Scientist: The target is the DUF4304 domain-containing protein from Aeromicrobium wangtongii.

Target sequence: MASSAQDAYEVLVEDFLSPALRDRDFKGSSGIYELPSASHWKRLSLQKSLYNDRDEIAFAANLLVVRRDLWDEMRARESMQHSVPRPGTLYNDPVEFMRLAPADDSDHWWQVSPRTDAASLAKDFMDLLDRFGIPWLDAKSA

Starting minibinder: MKKVRIILTEEDGIQTVHVLDDNNKVLLGVEYDAEDKTIDVFGADPELAEELLAFLAEQAGKDLSPEELAERVKEFLEKNGIEPQ

A model of the two together, with the target as the first chain:
């Protein structure tokens, strides 16, 4: 059992989510991941809530797709300093964004506490990613 | 008076204050890197973004909470006739 929600979150991410994402060909760690593509940025990030207090952390998962050449044009036009788009940042077209959620939920958050069953939460997360997230990434980069 | 909505996010040690117009277009984005305490500004209006960066210049090098950064951005918007909601 973790001694804090932050410890539990780190265990969930590093020991369960990162390995499961690697099995689906994602690269990255520590809540920042991408599917390699020569033509597109295809990225996933975990976003922690700003309202974590006591023994709970809430987080959401953000997905992003944009053509690399269009991203480079946008960077120049909007004076962006970072070479890589971050899914938790809001951008204008042509960047495509999706919050990972069940079909009838537009703003889905997972809750993590020291007592969280990390394997069960990770399974739920990966089921949603397999059903909705990865197909969306593939569709927007086709 | 132009009205905007402010959204705060944090990812990978970067706190971002987004200013959205009434069409959900990102007018301005302010990025604060908590590790090196740097501030960068981007947006669809580059002249306004440069003005905001200049306004925030004295905040570089300081510890800032997302709320403190957002308050400075709101102050700038109001001075420029833009009403945050």
């Amino acid at each position: 059992m973790a001694s804090s929600a932050q410890d539990a979150y780190e265990v969930l991410v590093e020991d369960f989510l990162s390995p499961a994402l690697r099995d689906r060909d994602f690269k990255g760690s520590s809540g920042i991941y991408e599917l390699p593509s020569a033509s597109h940025w295809k990225r996933l990030s975990l976003q922690k809530s700003l309202y974590n207090d006591r023994d709970e952390i809430a987080f959401a998962a953000n997905l992003l797709v944009v053509r690399r050449d269009l991203w480079d044009e946008m960077r120049a036009r909007e004076s962006m300093q970072h070479s890589v788009p971050r899914p938790g940042t809001l951008y204008n077209d042509p960047v495509e964004f999706m919050r990972l959620a069940p079909a009838d939920d537009s703003d889905h958050w997972w809750q993590v506490s020291p007592r969280t069953d990390a394997a069960s939460l990770a399974k739920d997360f990966m089921d949603l990613l397999d059903r909705f997230g990865i197909p969306w990434l593939d569709a927007k980069s086709a | 008076m132009k009205k905007v909505r402010i959204i705060l996010t944090e990812e990978d040690g970067i706190q971002t204050v987004h200013v959205l117009d009434d069409n959900n277009k990102v007018l301005l984005g302010v990025e604060y890197d908590a590790e090196d305490k740097t501030i960068d500004v981007f947006g669809a209006d580059p002249e306004l973004a440069e003005e905001l960066l200049a306004f925030l210049a004295e905040q570089a090098g300081k510890d800032l909470s997302p709320e403190e950064l957002a308050e400075r951005v709101k102050e700038f918007l109001e001075k420029n006739g833009i009403e945050p909601q």

Colleague: All structures and binding outcomes here are computed predictions, not measurements.

Scientist: What does F42L/A44E/P46V do to the binder? Its strand residue F42 rests against target M80, while A44 and P46 only graze the target.

Colleague: It gives a large predicted loss, with no reliable bound pose. Shrinking F42 may remove useful packing, but the mutations can't be judged separately.

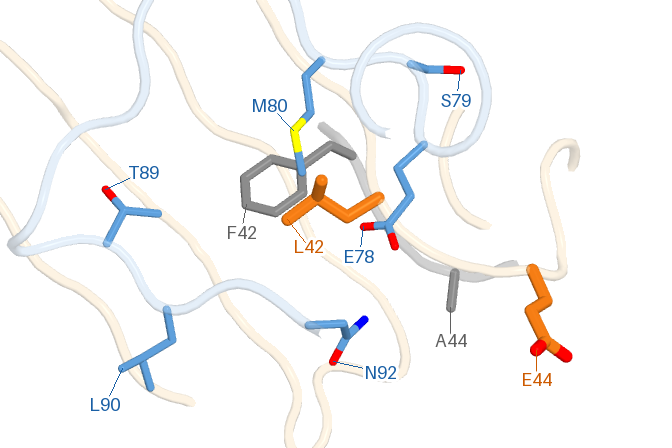
F42L and A44E overlaid on the starting pose near target E78, M80 and N92, with old side chains gray, new ones orange and target residues blue. In every panel, a dashed line is a polar contact in that particular model; the text goes by what most predictions agree on, which may be fewer bonds.

Scientist: How about I14V/T16I/H18S, along the second strand? I14 contacts target R86, T16 brushes R86 and T89, and H18 lies against T89 and L90, hydrogen-bonding to the L90 backbone.

Colleague: It is predicted to bind better and becomes the working design. V14 still meets target R86, I16 packs against T89, and S18 touches L90 without the hydrogen bond. Added nonpolar contact at 16 could contribute, though neighboring contacts shift too.

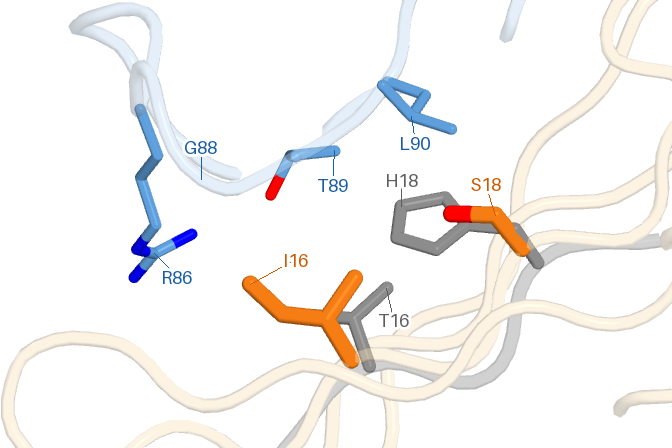
H18S and T16I beside target R86, G88, T89 and L90.

Scientist: And I7W/S18F? Binder I7 skims target L90, which S18 contacts.

Colleague: Predicted binding falls sharply, and no convincing complex forms. Two bulky rings may crowd the space around target L90.

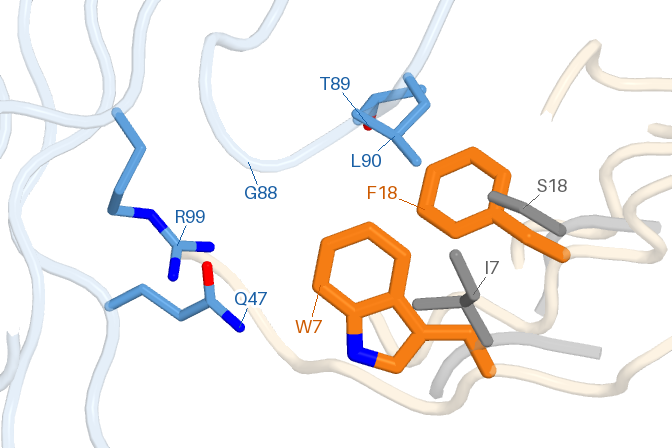
S18F and I7W near target G88, T89 and L90.

Scientist: Binder E11 lies against target I32, S45 and R86, and hydrogen-bonds to S45 and the G88 backbone. What happens with E11F?

Colleague: The modelled interface deteriorates. The ring touches target S45, L46, Q47, P87 and G88, but has no polar atoms for those hydrogen bonds. Apparently the new packing can't replace them.

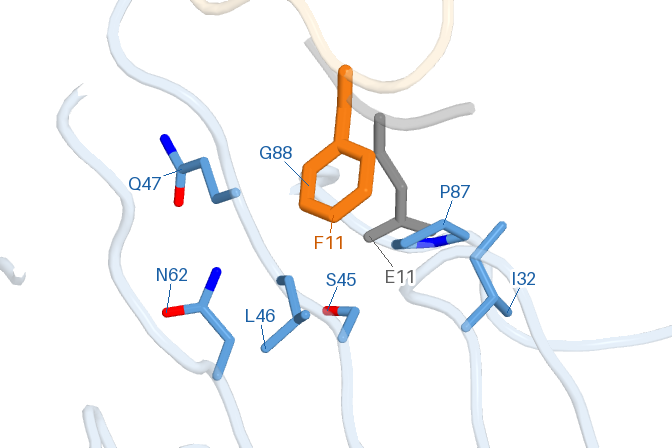
E11F among target I32, S45, L46, Q47, P87 and G88.

Scientist: What about I16L, where the isoleucine sits against target T89?

Colleague: That is a far poorer predicted binder. Leucine touches target G88 and T89, so the contacts don't explain it. Isoleucine branches next to the backbone, which generally suits strands, and that shape may matter here.

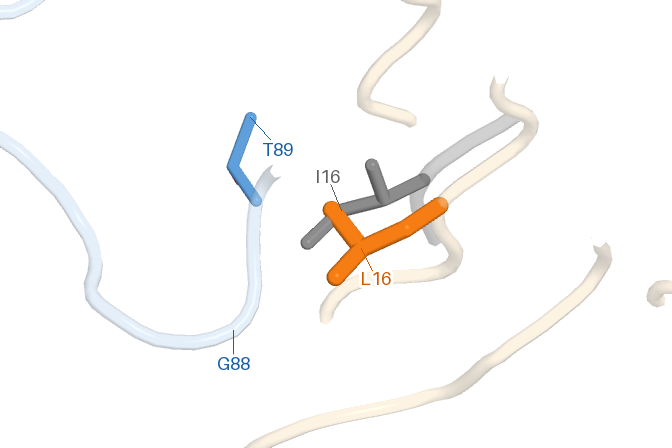
I16L next to target G88 and T89.

Scientist: A44P changes a binder loop residue that just brushes target E78 and N92. How does it fare?

Colleague: It brings a predicted gain and joins the working design. The contacts stay marginal, so proline may act by stiffening the loop.

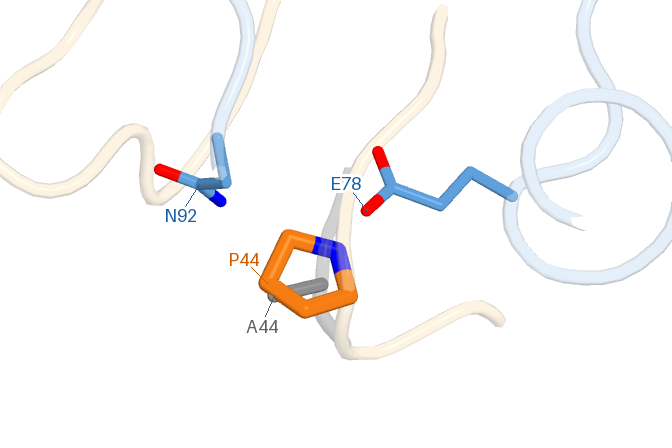
A44P near target E78 and N92.

Scientist: Binder D12, in another loop, leans on target I32. What does D12W do?

Colleague: It is predicted to impair binding. Tryptophan still meets target I32, but binder T9 loses its hydrogen bond to the G88 backbone. The bulk perhaps displaces the adjoining strand.

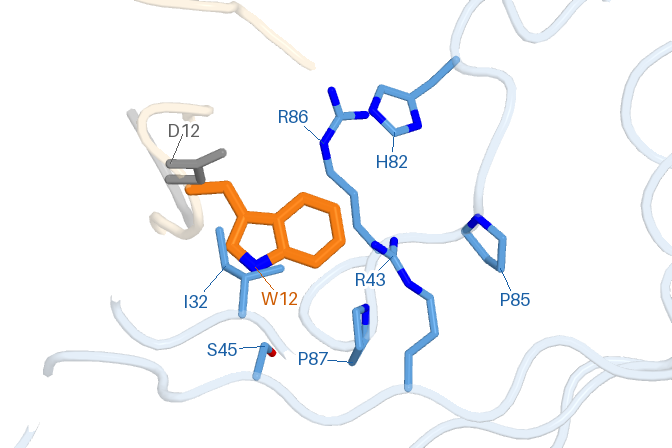
D12W with target I32, S45, R86 and P87.

Scientist: And E11Y/E31D? Binder E11 bonds to target S45 and G88, while E31, on the third strand, forms a salt bridge with R86 and a hydrogen bond with T89.

Colleague: The mutant is predicted to bind worse. D31 keeps both interactions, whereas Y11 rests on target I32 and P87 without glutamate's hydrogen bonds. Given E11F, position 11 is the likelier cause.

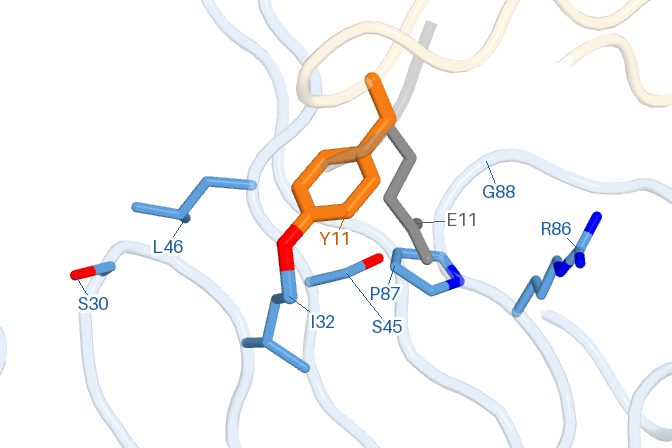
E11Y beside target I32, S45, P87 and G88.

Scientist: What comes of L8S/L20G/F42Y? Binder L8 contacts target L50, L20 contacts L90, and F42 now nestles among E78, M80, T89 and Y91.

Colleague: A large predicted loss, without a dependable pose. Two hydrophobic side chains disappear and the ring gains a hydroxyl that may not fit. Glycine could also destabilize the strand.

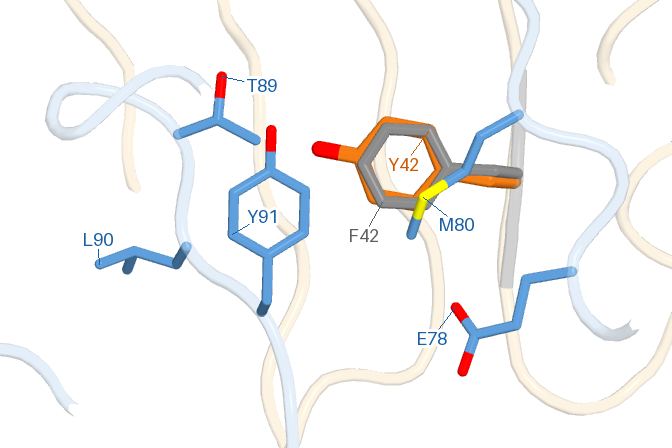
F42Y superimposed on the working design's pose, among target E78, M80, T89 and Y91.

Scientist: How does I16H/V26N turn out? Binder I16 covers target G88 and T89. The loop residue V26 lies along L90, Y91 and N92, with a backbone hydrogen bond to N92.

Colleague: The modelled interface deteriorates badly. H16 touches target R86 and hydrogen-bonds to T89. N26 keeps the N92 bond and adds one to the L90 backbone, but valine's packing is gone. Polar bonds seem a poor trade for nonpolar contact at one or both sites.

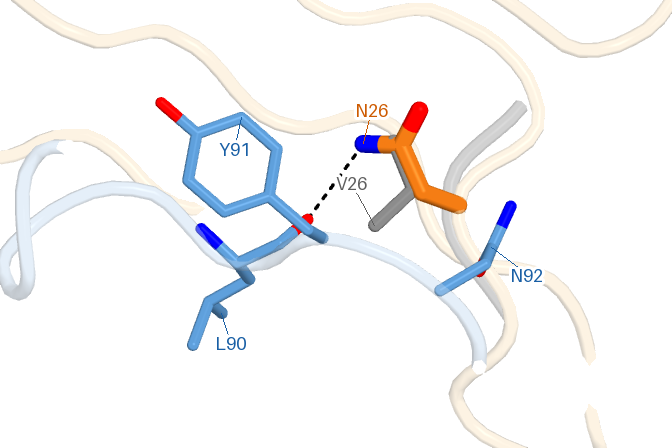
V26N alongside target L90, Y91 and N92.

Scientist: What about D40Y/P44N? Binder D40, on the fourth strand, touches target Q81 and hydrogen-bonds to its backbone, while P44 grazes E78 and N92.

Colleague: It is a poorer predicted binder. Y40 lies against target Q81 and H82 without the hydrogen bond, and N44 stays peripheral. Losing that bond or proline's stiffness could account for it.

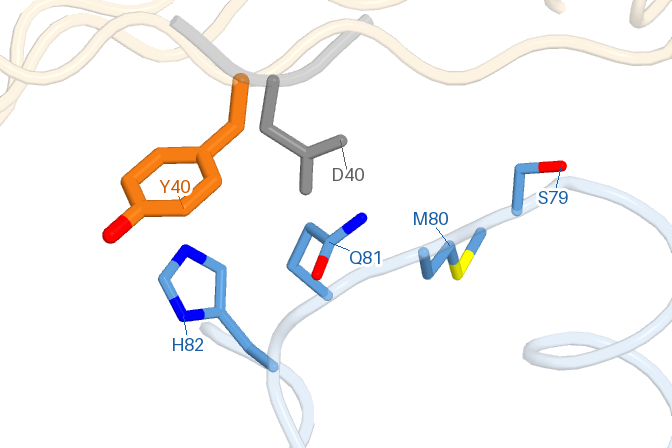
D40Y near target M80, Q81 and H82.

Scientist: Binder G43, in the loop, hardly reaches target E78. What does G43S change?

Colleague: Predicted binding is about the same, so glycine stays. S43 makes a backbone-to-backbone hydrogen bond with target E78, and binder P44 settles against that residue, to no evident benefit.

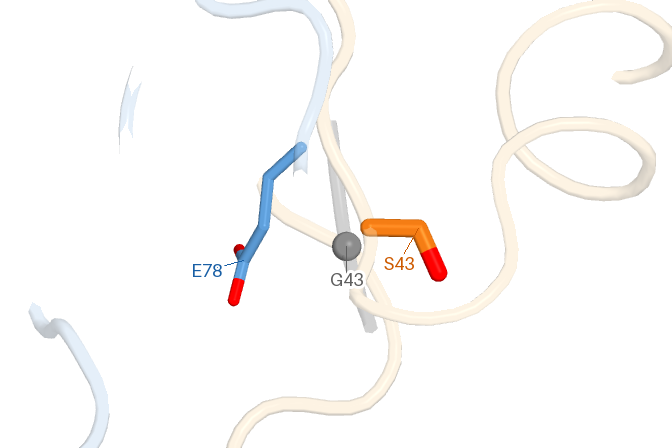
G43S beside target E78.

Scientist: And F42L/G43M, changing both that glycine and the ring between target E78, M80, T89 and Y91?

Colleague: It is predicted to bind far worse, and its placement is uncertain. Leucine may underfill the ring's site, or methionine may be too large for the loop.

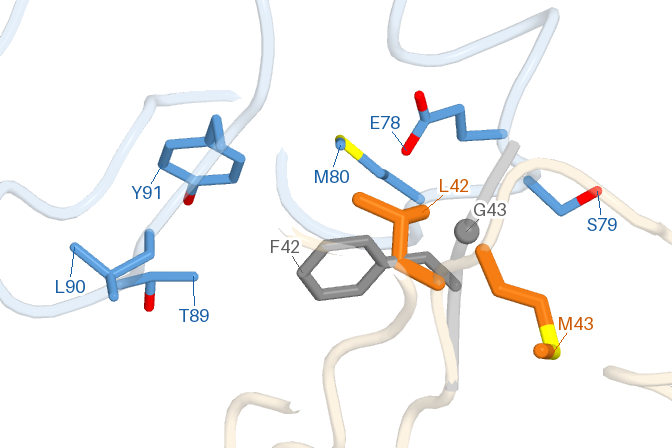
F42L and G43M overlaid on the working design's pose, near target E78, M80, T89 and Y91.

Scientist: What does D12N do at the contact with target I32?

Colleague: The prediction is essentially unchanged, and D12 is retained. Asparagine touches target I32 too. With D12W in mind, size seems to matter more than charge.

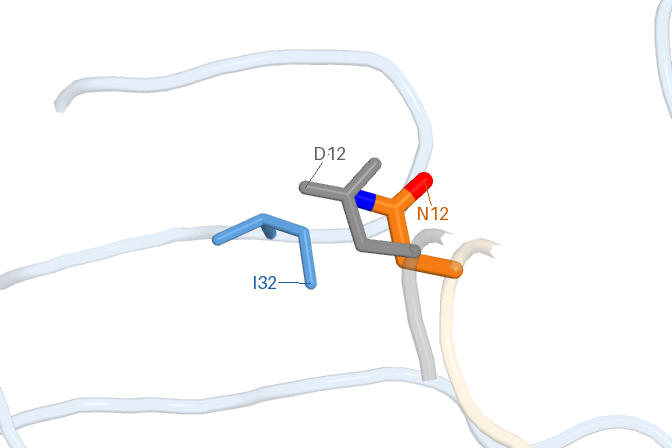
D12N against target I32.

Scientist: How about E11Y/F42T/E67Y? Binder E11 bonds to target S45 and G88, F42 occupies its site by M80 and Y91, and E67, in the second helix, skims Y51.

Colleague: That gives a large predicted loss. Y67 packs and hydrogen-bonds with target Y51, and Y11 bonds to the target's G31 backbone. But glutamate's bonds are gone, and T42 reaches only M80, which probably outweighs the additions.

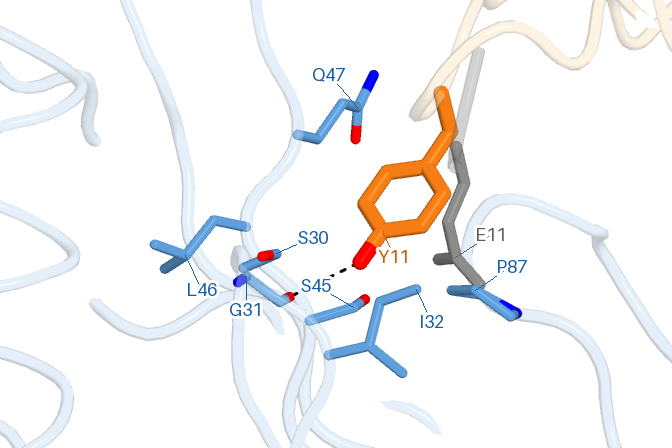
E11Y among target G31, I32, S45, Q47 and P87.

Scientist: And S18Y/D40S/P66Y? Binder S18 meets target L90, D40 bonds to the Q81 backbone, and the helix residue P66 touches L50.

Colleague: It is predicted to impair binding severely, leaving no trustworthy pose. As with S18F, a large ring may crowd target L90, though neither substitution appears alone.

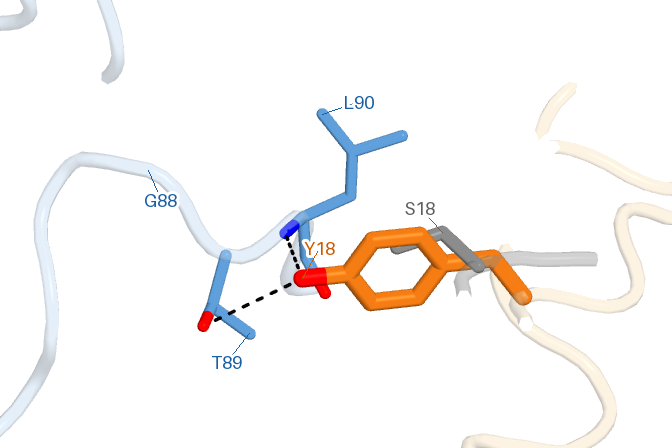
S18Y near target G88, T89 and L90.

Scientist: What happens with E31L/P46V? Binder E31 pairs with target R86 and bonds to T89, while P46, in the first helix, has no lasting target contact.

Colleague: The modelled interface improves, and this becomes the working design. L31 packs against target H82, and V46 against E78. Binder E11 now forms a salt bridge and a backbone hydrogen bond with R86, and D40 bonds to the H82 backbone. These may more than repay E31's lost interactions, but neither mutation earns the credit alone.

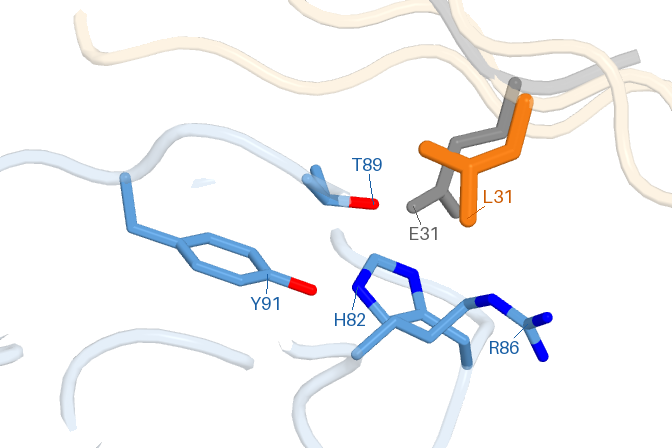
E31L among target H82, R86, T89 and Y91.

Scientist: What about L20E/V41F/G43T? Binder L20 contacts target L90, V41 brushes E78 and S79, and G43 now has a backbone hydrogen bond with E78.

Colleague: It is a much poorer predicted binder, with no credible pose. A charge against target L90 could be costly, as could extra bulk at 41 or 43.

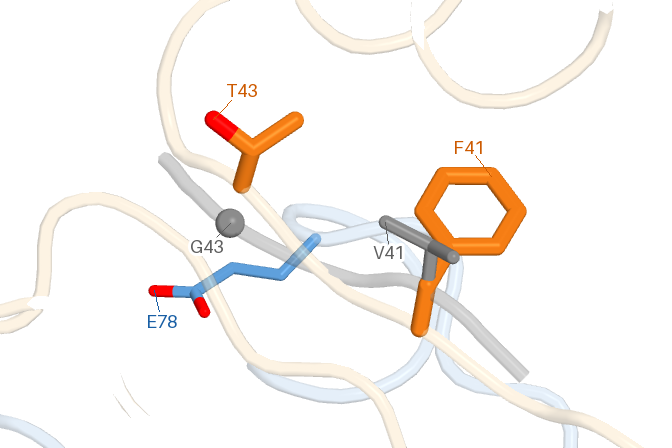
G43T and V41F superimposed on the working design's pose beside target E78.

Scientist: Which design comes out best overall?

Colleague: The one carrying I14V/T16I/H18S/E31L/A44P/P46V. It is predicted to bind far better than the start, with a confidently modelled interface.

Its sequence is: MKKVRIILTEEDGVQIVSVLDDNNKVLLGVLYDAEDKTIDVFGPDVELAEELLAFLAEQAGKDLSPEELAERVKEFLEKNGIEPQ

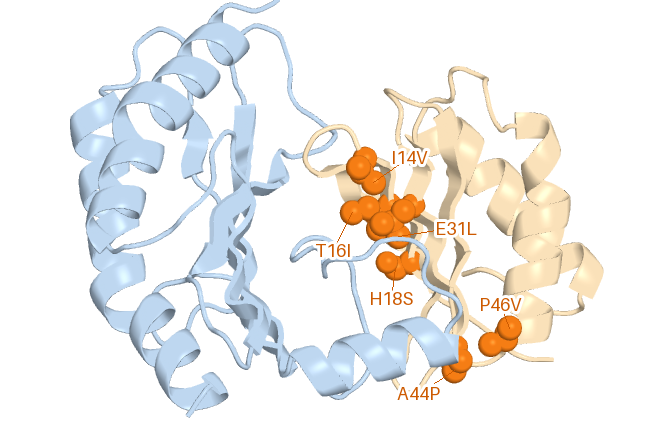
The final complex, with the target pale blue, the binder pale orange and side chains that differ from the start as orange spheres.

Scientist: So what does this target want from a binder?

Colleague: The predictions favor close, mostly nonpolar packing along the target's G88 to N92 loop, from binder I16, L20 and V26, with a small serine at 18. They favor phenylalanine at 42, among target E78, M80, H82, T89 and Y91, although that position never changes alone.

For polar contacts, they favor glutamate at binder 11, engaging target S45, R86 and G88, and aspartate at 40, bonding to Q81 and H82. Proline suits 44, and L31 with V46 adds packing against target H82 and E78.

They argue against aromatic rings at 11, tryptophan at 12 and leucine at 16. Less certainly, since the evidence comes from combined mutations, they disfavor large rings at 18, polar residues at 16, 20 or 26, and anything larger than serine at 43.